Tuning a minibinder against the putative mutator protein MutT4

The target was the putative mutator protein MutT4 from Lactobacillaceae, or possibly one domain of it: MATGYIGDIRRLVGHMPLILNTAGGILLNDKKQVLLNLRTDTHNWSLPGGYMEFGETFAQTCVREYKEDSGVDVEIVRPLKLFDEGIFTYPNGDKVQNVTQLFLVKKVGGGLLSAETDETIELDYFDFDQLPPLLNQQTEDMLAFAKDNV

The starting design was an 88-residue minibinder: SKEEQEEYMKRRERELNKLGREIRKNTTDREIRKALDEYGYAVHLELVAIAESDDPNWEERLEEVIEAAKEILREMLEEVLREKEEEQ

This is the structural model for those sequences.
């Protein structure tokens, strides 16, 4: 079960569908490969990012979640696009519509996590034309957009 | 409970994840990495299906999948390490 703001809301509303804000970031290495994280909950690859907490901007969410998911400290280079059509059903049947702001980011510190955490199994860079199994359609759409716009 | 089954599944799956990380760390071969990613995902889906089922033998079934996957991943790791040694 989620903790913090989202956990509090879910406890109050039960299984009612939610509309939640998220942010994710495109980080490229020198070979223009994108950083993805293998998620503990779904065992498929996604962009580092996650849900907005109360009081945060999308940019703050992206930076915080990037550190949590990857160990990397990032700065926002620029916003890329807002994606608002993602509807997801979790294993327990809960439905969420994710409104996701995608950013281009750059590394300013930290380093890739070397061991599994509560959220991330592994991190790797991928060519845009050789992507692994991805988390969901919104992730596919974001990576397709990024390929043509970064 | 289903929550306890999910936690058990996740704990057991971590052993597979460790093997996967070792394989990826020891190869740059794109076909091997693609196979690893696809296999890992397929195994996860099977584990989830077992953990969410009402099968009273869910734990035994889950362990059978875990042990089979370990064998396959260990064979993959051995091949990757052998190839790395041959490349100098």
């Amino acid at each position: 079960m989620a903790t913090g703001y989202i956990g509090d809301i879910r406890r109050l509303v039960g299984h009612m569908p939610l509309i939640l804000n998220t942010a994710g970031g495109i980080l490229l290495n020198d070979k223009k490969q994108v950083l993805l994280n293998l998620r503990t909950d779904t065992h498929n690859w996604s962009l580092p990012g996650g849900y907005m907490e109360f009081g945060e901007t999308f940019a703050q969410t992206c930076v915080r979640e990037y550190k949590e998911d990857s160990g990397v400290d990032v700065e926002i280079v620029r916003p890329l696009k807002l994606f608002d059509e993602g509807i997801f059903t979790y294993p327990n049947g809960d439905k969420v519509q994710n409104v996701t702001q995608l950013f281009l980011v750059k590394k300013v510190g930290g380093g890739l996590l070397s061991a599994e955490t509560d959220e991330t199994i592994e991190l790797d860079y991928f060519d845009f034309d050789q992507l692994p199994p991805l988390l969901n359609q919104q992730t596919e759409d974001m990576l397709a957009f990024a390929k043509d716009n970064v | 409970s289903k929550e306890e089954q999910e936690e058990y599944m996740k704990r057991r799956e971590r052993e597979l994840n460790k093997l996967g990380r070792e394989i990826r760390k020891n190869t740059t071969d794109r076909e091997i990495r693609k196979a690893l990613d696809e296999y890992g995902y397929a195994v996860h889906l099977e584990l989830v299906a077992i953990a969410e089922s009402d099968d009273p033998n869910w734990e035994e079934r889950l362990e059978e999948v875990i042990e089979a996957a370990k064998e396959i991943l260990r064979e993959m790791l051995e091949e990757v390490l052998r190839e790395k040694e041959e490349e100098q």

All structures and outcomes described here were computed predictions, and none was tested by experiment.

The site combined strands and loops of the target. It offered acidic side chains at E116, E122, D124 and D127, a stretch from D41 to the aromatic W45, and a nonpolar surface at P132 and P133. The binder's first helix presented R14, N17, R21 and R24, and its second presented R30, R33, D37, Y41 and H44. Each variant was made from the running best and compared with it, and only improvements were carried forward.

The first variant combined R30N and D37S in the second helix. Binder R30 had formed a salt bridge with target D127 and a hydrogen bond with Q130, while binder D37 had hydrogen-bonded to target W45 and rested against P132. According to the prediction, the variant bound better than the starting design, and both mutations were kept. The binder shifted: its S37 hydrogen-bonded to the backbone of target H43, its N30 only grazed target L131, and its K10 and R14 gained salt bridges to target D118. A small, neutral serine may have suited this acidic target better than aspartate, though neither mutation was tried alone.

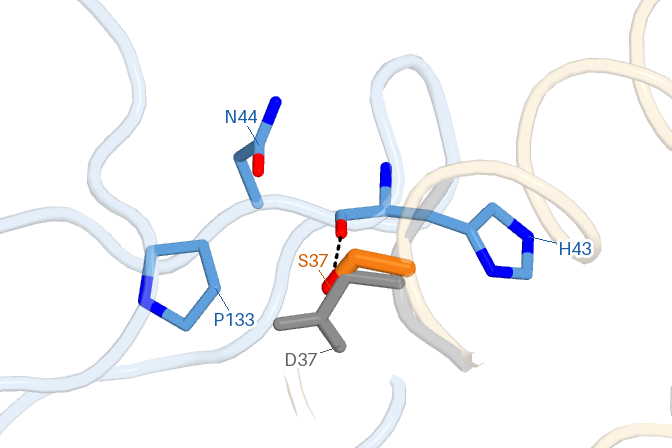
D37S near target H43, N44 and P133, with the old side chain in gray overlaid on the new pose, the new one in orange and target residues in blue. Each close-up shows one of several predicted models, with close polar atoms joined by dashes; the text counts only contacts that most of the models share.

Next came R24Y with N30Q. Binder R24 had paired with target E122, and binder N30 had lain at the edge of target L131. The mutations were predicted to leave the binder far less able to bind. No reliable arrangement of the complex emerged, so there were no new contacts to inspect. Removing a long, positive side chain beside acidic target residues was one plausible cause.

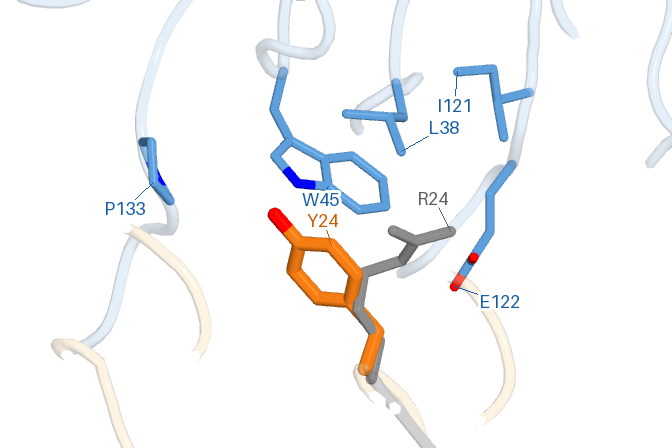
R24Y overlaid on the earlier pose, near target L38, W45 and E122.

R14H and Y41H put a histidine in each helix. Binder R14 had contacted target E116 and bridged to D118, and binder Y41 had leaned on target T42. Modelled in complex with the target, this variant seemed a much weaker binder. Its H14 hydrogen-bonded to target E116 and its H41 to the backbone of target T42, but the binder moved, losing its salt bridges to target D118 and the backbone bond made by its own S37. The new hydrogen bonds apparently did not repay those losses.

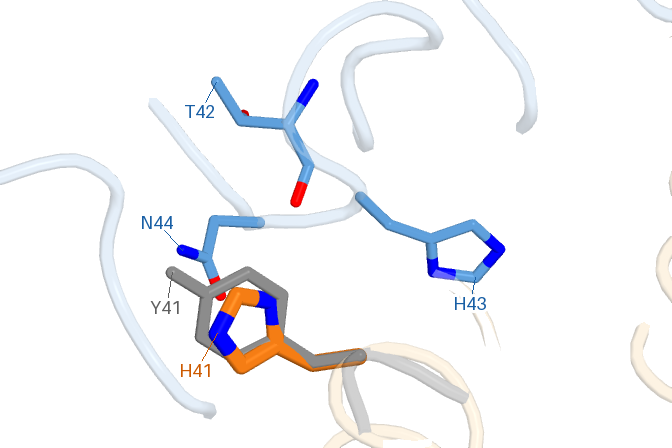
Y41H near target T42, H43 and N44, with the old binder overlaid on the new pose.

R14Y and N17Q both changed the first helix. Binder N17 had hydrogen-bonded to target E116 and lain against I121, one turn from binder R14 and its salt bridge. Predicted binding was far worse than for the running best, and the binder could not be placed with confidence. Either the missing charge or the longer amide might have spoiled the fit to this acidic loop.

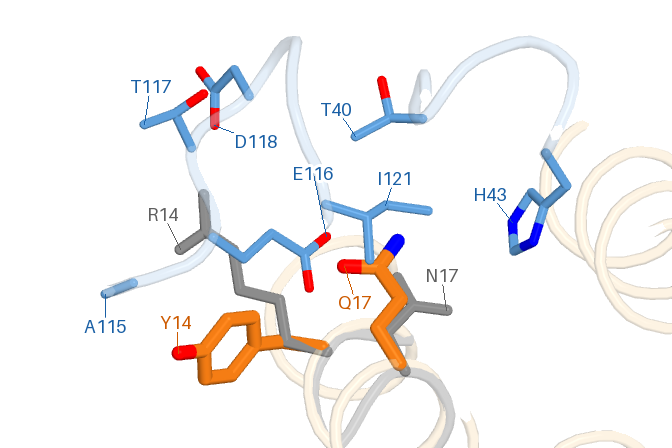
N17Q and R14Y overlaid on the earlier pose, near target E116, D118 and I121.

R24L and Y41F made two side chains nonpolar, replacing the arginine paired with target E122 and the tyrosine beside target T42. The binder was expected to be much less able to bind as a result. Its position was too uncertain to interpret, but leucine could supply none of arginine's polar interactions and phenylalanine lacked tyrosine's hydroxyl, and either loss may have mattered.

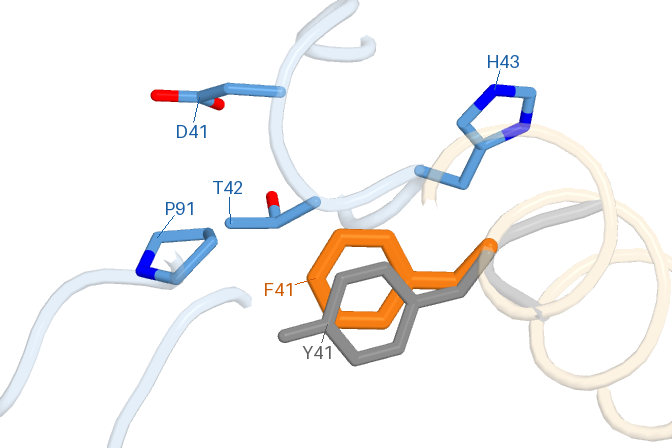
Y41F overlaid on the earlier pose, near target D41, T42 and P91.

Another variant joined R14K to E38Y. Binder R14 had reached target E116 and D118, whereas binder E38, in the second helix, had no steady partner. The modelled complex pointed to a far weaker binder. Its Y38 met target P133, and its K14 stayed against target E116 but made no salt bridge to D118. Lysine keeps arginine's charge with less reach, which may have been costly in this pose.

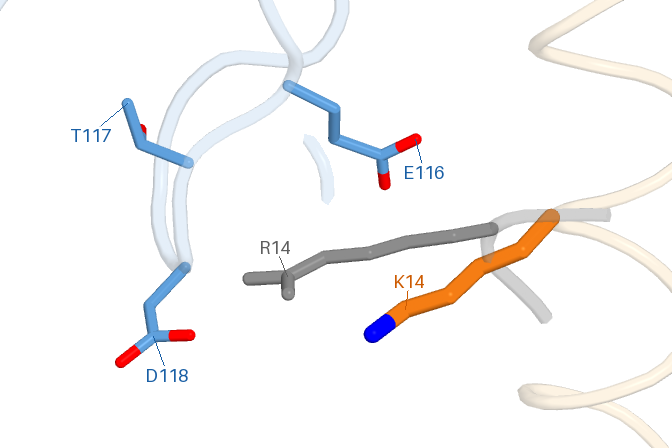
R14K beside target E116, T117 and D118.

R24Y was then paired with N30F, putting aromatic rings where the binder had bridged to target E122 and brushed L131. According to the prediction, this variant bound far worse than the running best. Binder Y24 lay against target W45 and E122, and binder F30 against target Q130, but the salt bridge to target E122 was gone, as was that from binder K10 to target D118. Added packing seemed a poor substitute for these charged interactions.

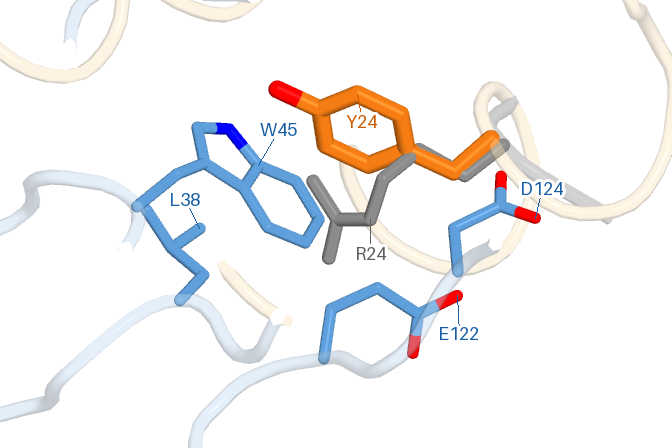
R24Y near target W45, E122 and D124, with the old binder overlaid on the new pose.

N30Q and S37G lengthened the amide near target L131 and removed the serine side chain at the backbone of target H43. The pair was predicted to leave the binder less able to bind. Binder Q30 only skimmed target L131, P132 and P133, and binder G37 made no hydrogen bond. That missing bond, or glycine's tendency to loosen a helix, could have explained the decline.

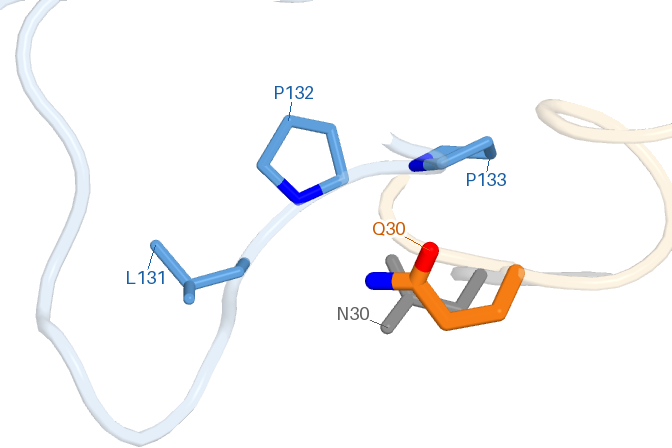
N30Q beside target L131, P132 and P133.

E13Q and G20E moved a negative charge along the first helix. Binder E13 had hydrogen-bonded to target H43, while binder G20 had made no lasting contact. Modelled with the target, the variant seemed a stronger binder, and it became the running best. Binder E20 now lay against target H43 and took over the hydrogen bond, leaving binder Q13 in only faint contact. Binder R21 regained a salt bridge to target E116, and binder R24 traded its bridge to target E122 for a bond to the H43 backbone. The gain may have come from a better hold around this histidine.

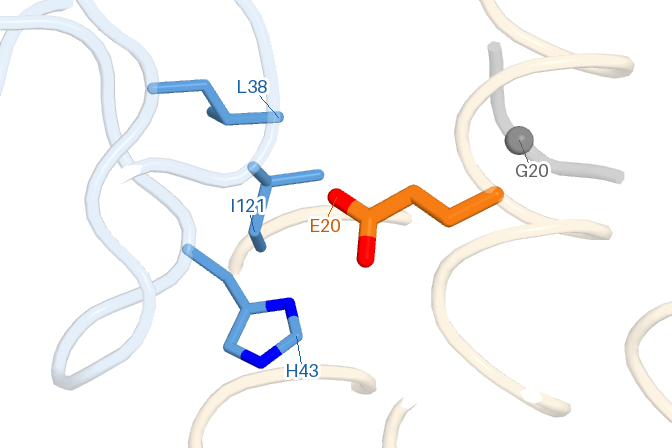
G20E beside target L38, H43 and I121.

K10R, R24K, S37R and L45A were introduced together. Binder K10 had paired with target D118, binder R24 and S37 had bonded to the backbone of target H43, and binder L45 had touched target P91. The prediction was for much poorer binding, with no dependable placement of the binder. Crowding by arginine at position 37 or shorter reach at 24 were possible causes that could not be separated.

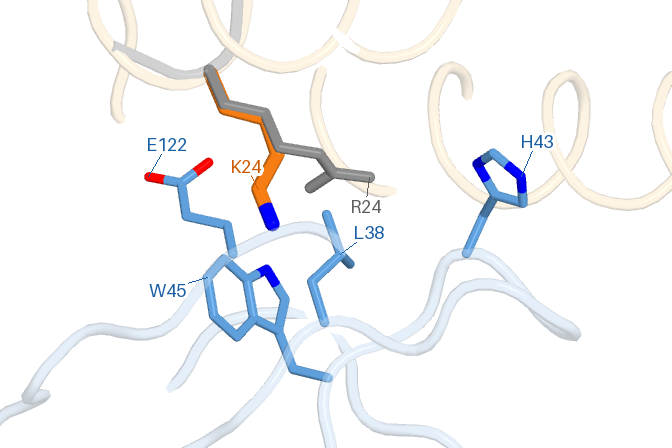
R24K overlaid on the earlier pose, near target H43, W45 and E122.

The next variant carried R14Y, N30Q, H44T and L45N. In that order, the old residues had bridged to target D118, bonded to the L131 backbone, leaned on D41 and touched P91. These mutations were expected to leave the binder far less able to bind. No trustworthy complex was obtained, perhaps because contacts on both helices were disturbed at once.

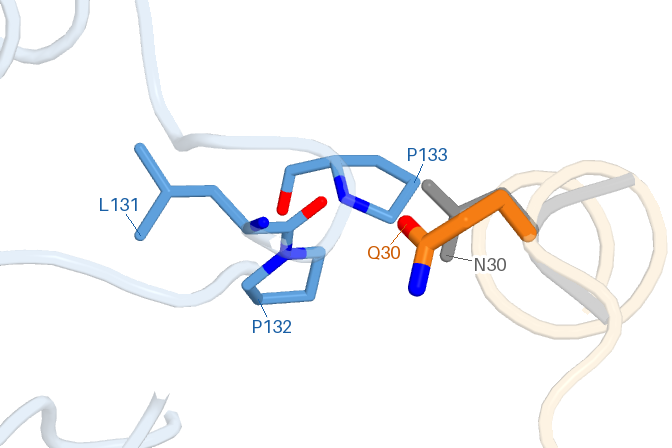
N30Q overlaid on the earlier pose, near target L131, P132 and P133.

E20Y, R21H, N30F and Y41F followed. Binder E20 and N30 had hydrogen-bonded to target H43 and L131 respectively, binder R21 had paired with target E116, and binder Y41 had rested on target D41, T42 and P91. In the modelled complex, the variant appeared a much weaker binder. The pose changed, the new rings made faint contact at most, and the salt bridges to target D118 disappeared. The variant seemingly gave up polar interactions without gaining a close fit in return.

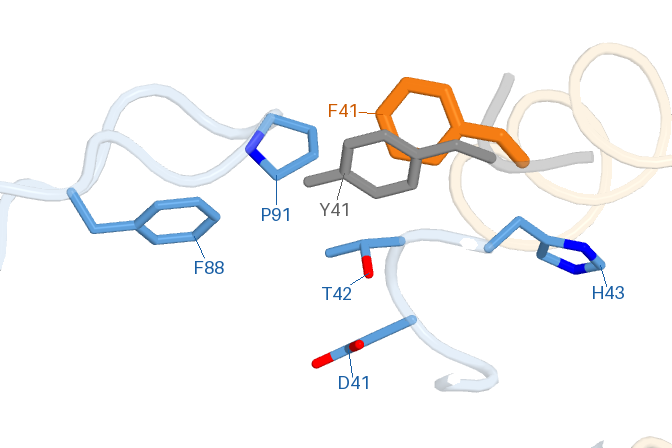
Y41F beside target D41, T42, H43 and P91.

Q13N, N17W, R24L and L45F made the binder's face more hydrophobic. Binder Q13 had grazed target T40 and H43, binder N17 and R24 had hydrogen-bonded to target E116 and H43 respectively, and binder L45 had met target P91. According to the prediction, the variant bound far worse than the running best. Its placement was unreliable, so blaming the removal of hydrogen-bonding groups at 17 and 24 remained conjecture.

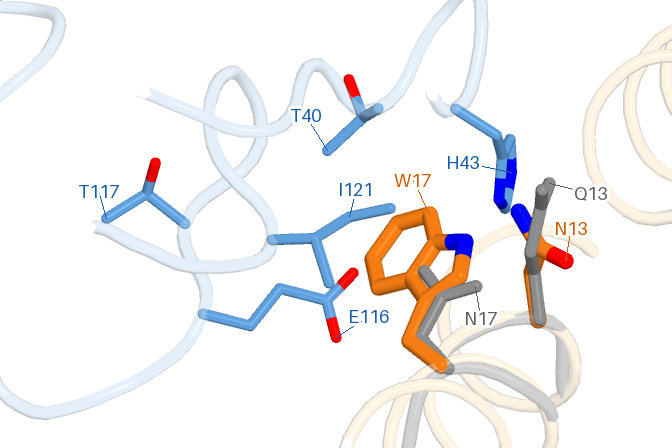
N17W and Q13N overlaid on the earlier pose, near target H43, E116 and I121.

K34V and E38Y replaced charged residues one turn apart in the second helix. Binder K34 had scarcely reached target P133, and binder E38 had no consistent contact. The mutations were predicted to leave the binder better able to bind, and both were retained. In a shifted pose, binder V34 nestled against target F126, Q130 and L131, while binder Y38 covered target P132 and P133. Burying this largely nonpolar patch probably outweighed losing the bridges to target D118 and the hydrogen bond from binder E20. E38Y had fared badly alongside R14K, a reminder that a variant's result is no verdict on each of its mutations.

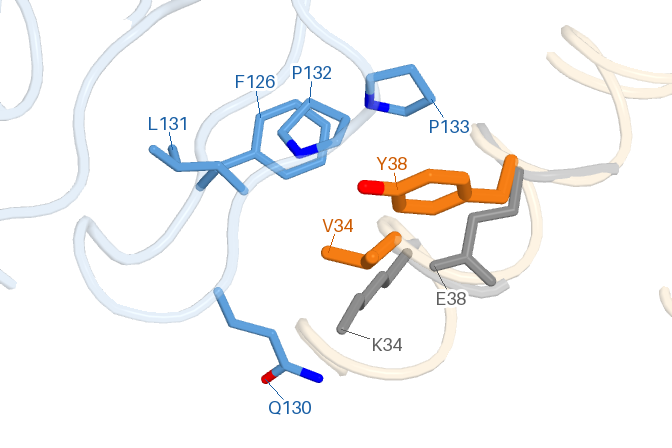
K34V and E38Y near target F126, L131, P132 and P133, with the old binder overlaid on the new pose.

E31Y and V34T altered the same region, where binder E31 had brushed target Q130 and binder V34 had sat against target F126, Q130 and L131. Modelled with the target, this variant seemed a far weaker binder. Neither new residue kept a steady contact. Threonine resembles valine in shape but swaps a methyl for a hydroxyl, which likely suited the nonpolar patch poorly, although E31Y may have contributed.

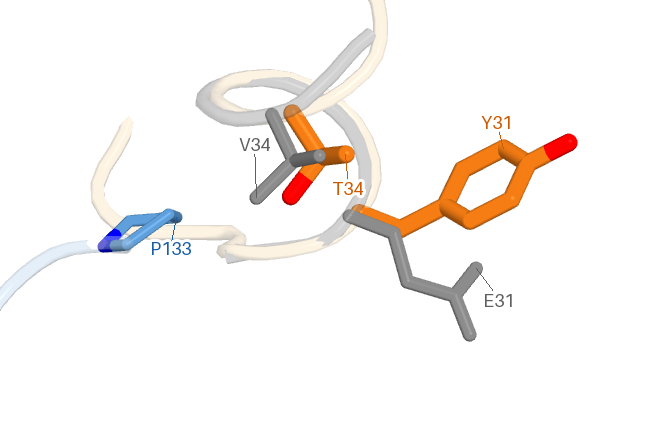
V34T and E31Y with target P133, the old binder overlaid on the new pose.

S37F and G40S enlarged two small residues in the second helix. Binder S37 by now hydrogen-bonded to target W45 and touched P132, and binder G40 just reached target H43. Predicted binding fell far below that of the running best. Binder F37 contacted target L38, N44, W45 and P133, while binder S40 stayed marginal. The pose moved, breaking the links from binder R21 to target E122 and from binder N30 to the backbone of target D127, though others formed. The bulky ring may have levered the helix out of a better position.

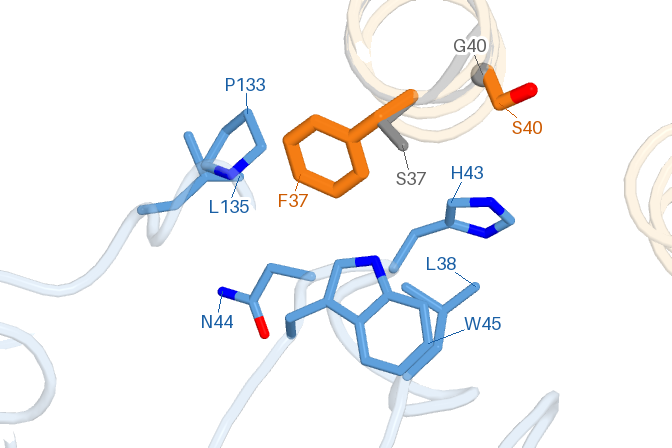
S37F and G40S near target H43, N44, W45 and P133, with the old binder overlaid on the new pose.

R14K, R33K, L36V and I50L were all conservative changes. Binder R14 now only grazed target E116, binder R33 engaged target D124, F126 and the Y125 backbone, and binder L36 and I50 had no steady target contact. The set was expected to leave the binder better able to bind, and it was carried forward. Binder K33 preserved the arginine's contacts, binder K14 settled against target E116, and binder V36 and L50 stayed off the interface. Binder R21 reached the backbone of target L113, while binder R24 switched its salt bridge from target D124 to E122. These exchanges did not clearly explain the gain. Lysine at 14 was perhaps acceptable now because no bridge to target D118 remained to be lost.

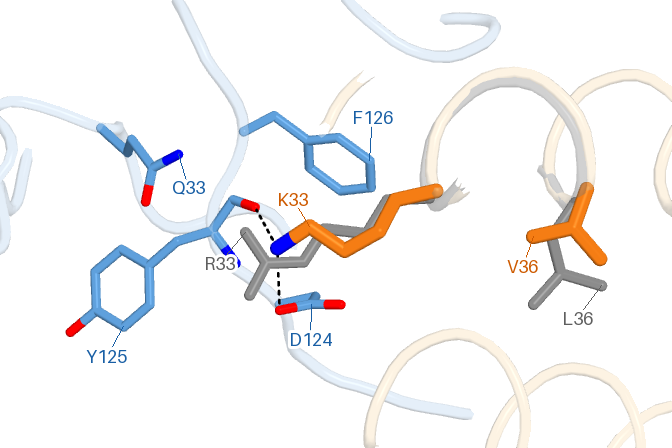
R33K and L36V with target Q33, D124, Y125 and F126.

E20D and T28I changed the first helix and the loop after it. Binder E20 had lightly touched target L38, H43 and E122, and binder T28 had skimmed target K31. When modelled with the target, the variant seemed a much weaker binder and could not be positioned reliably. Such slight earlier contacts did not explain so large a drop.

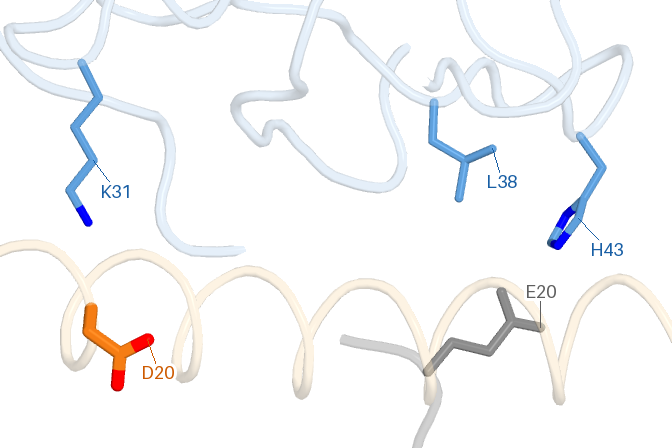
E20D overlaid on the earlier pose, near target K31, L38 and H43.

The best design overall, predicted to bind far better than the start, carried E13Q, R14K, G20E, R30N, R33K, K34V, L36V, D37S, E38Y and I50L: SKEEQEEYMKRRQKELNKLEREIRKNTTDNEIKVAVSYYGYAVHLELVALAESDDPNWEERLEEVIEAAKEILREMLEEVLREKEEEQ

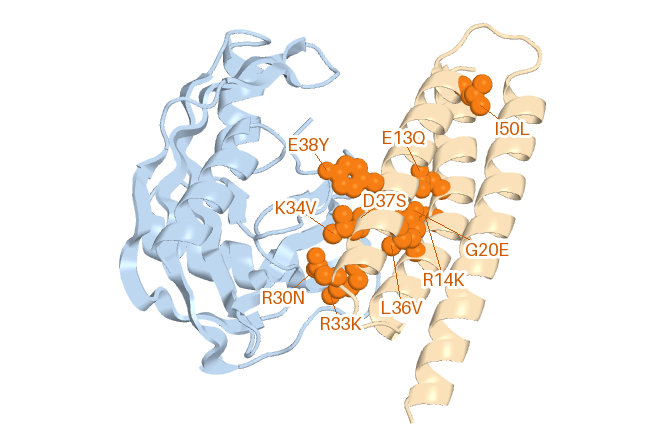
The whole final complex, with the target in pale blue, the binder in pale orange and side chains that differ from the start as orange spheres.

Against the target's acidic residues, the predictions favored positive and polar side chains: binder K14 and N17 at target E116, binder R21 at the backbone of target L113, S114 and I121, binder R24 at target W45 and E122, and binder K33 at target D124, where arginine made the same contacts. Against the nonpolar patch of target F126, L131, P132 and P133, they favored valine at binder position 34 together with tyrosine at 38. Binder N30 bonded to the neighboring target backbone, a small serine at 37 fitted against target W45, and binder Q13, Y41 and H44 gathered around target H43.

The predictions disfavored variants that replaced binder N17, R24 or Y41, put glutamine or phenylalanine at 30, placed glycine or a bulky residue at 37, or exchanged V34 for threonine. Since every variant combined mutations, these were patterns and not isolated effects. Overall, the models favored covering the nonpolar patch while keeping charged and hydrogen-bonding side chains opposite the target's acidic surface.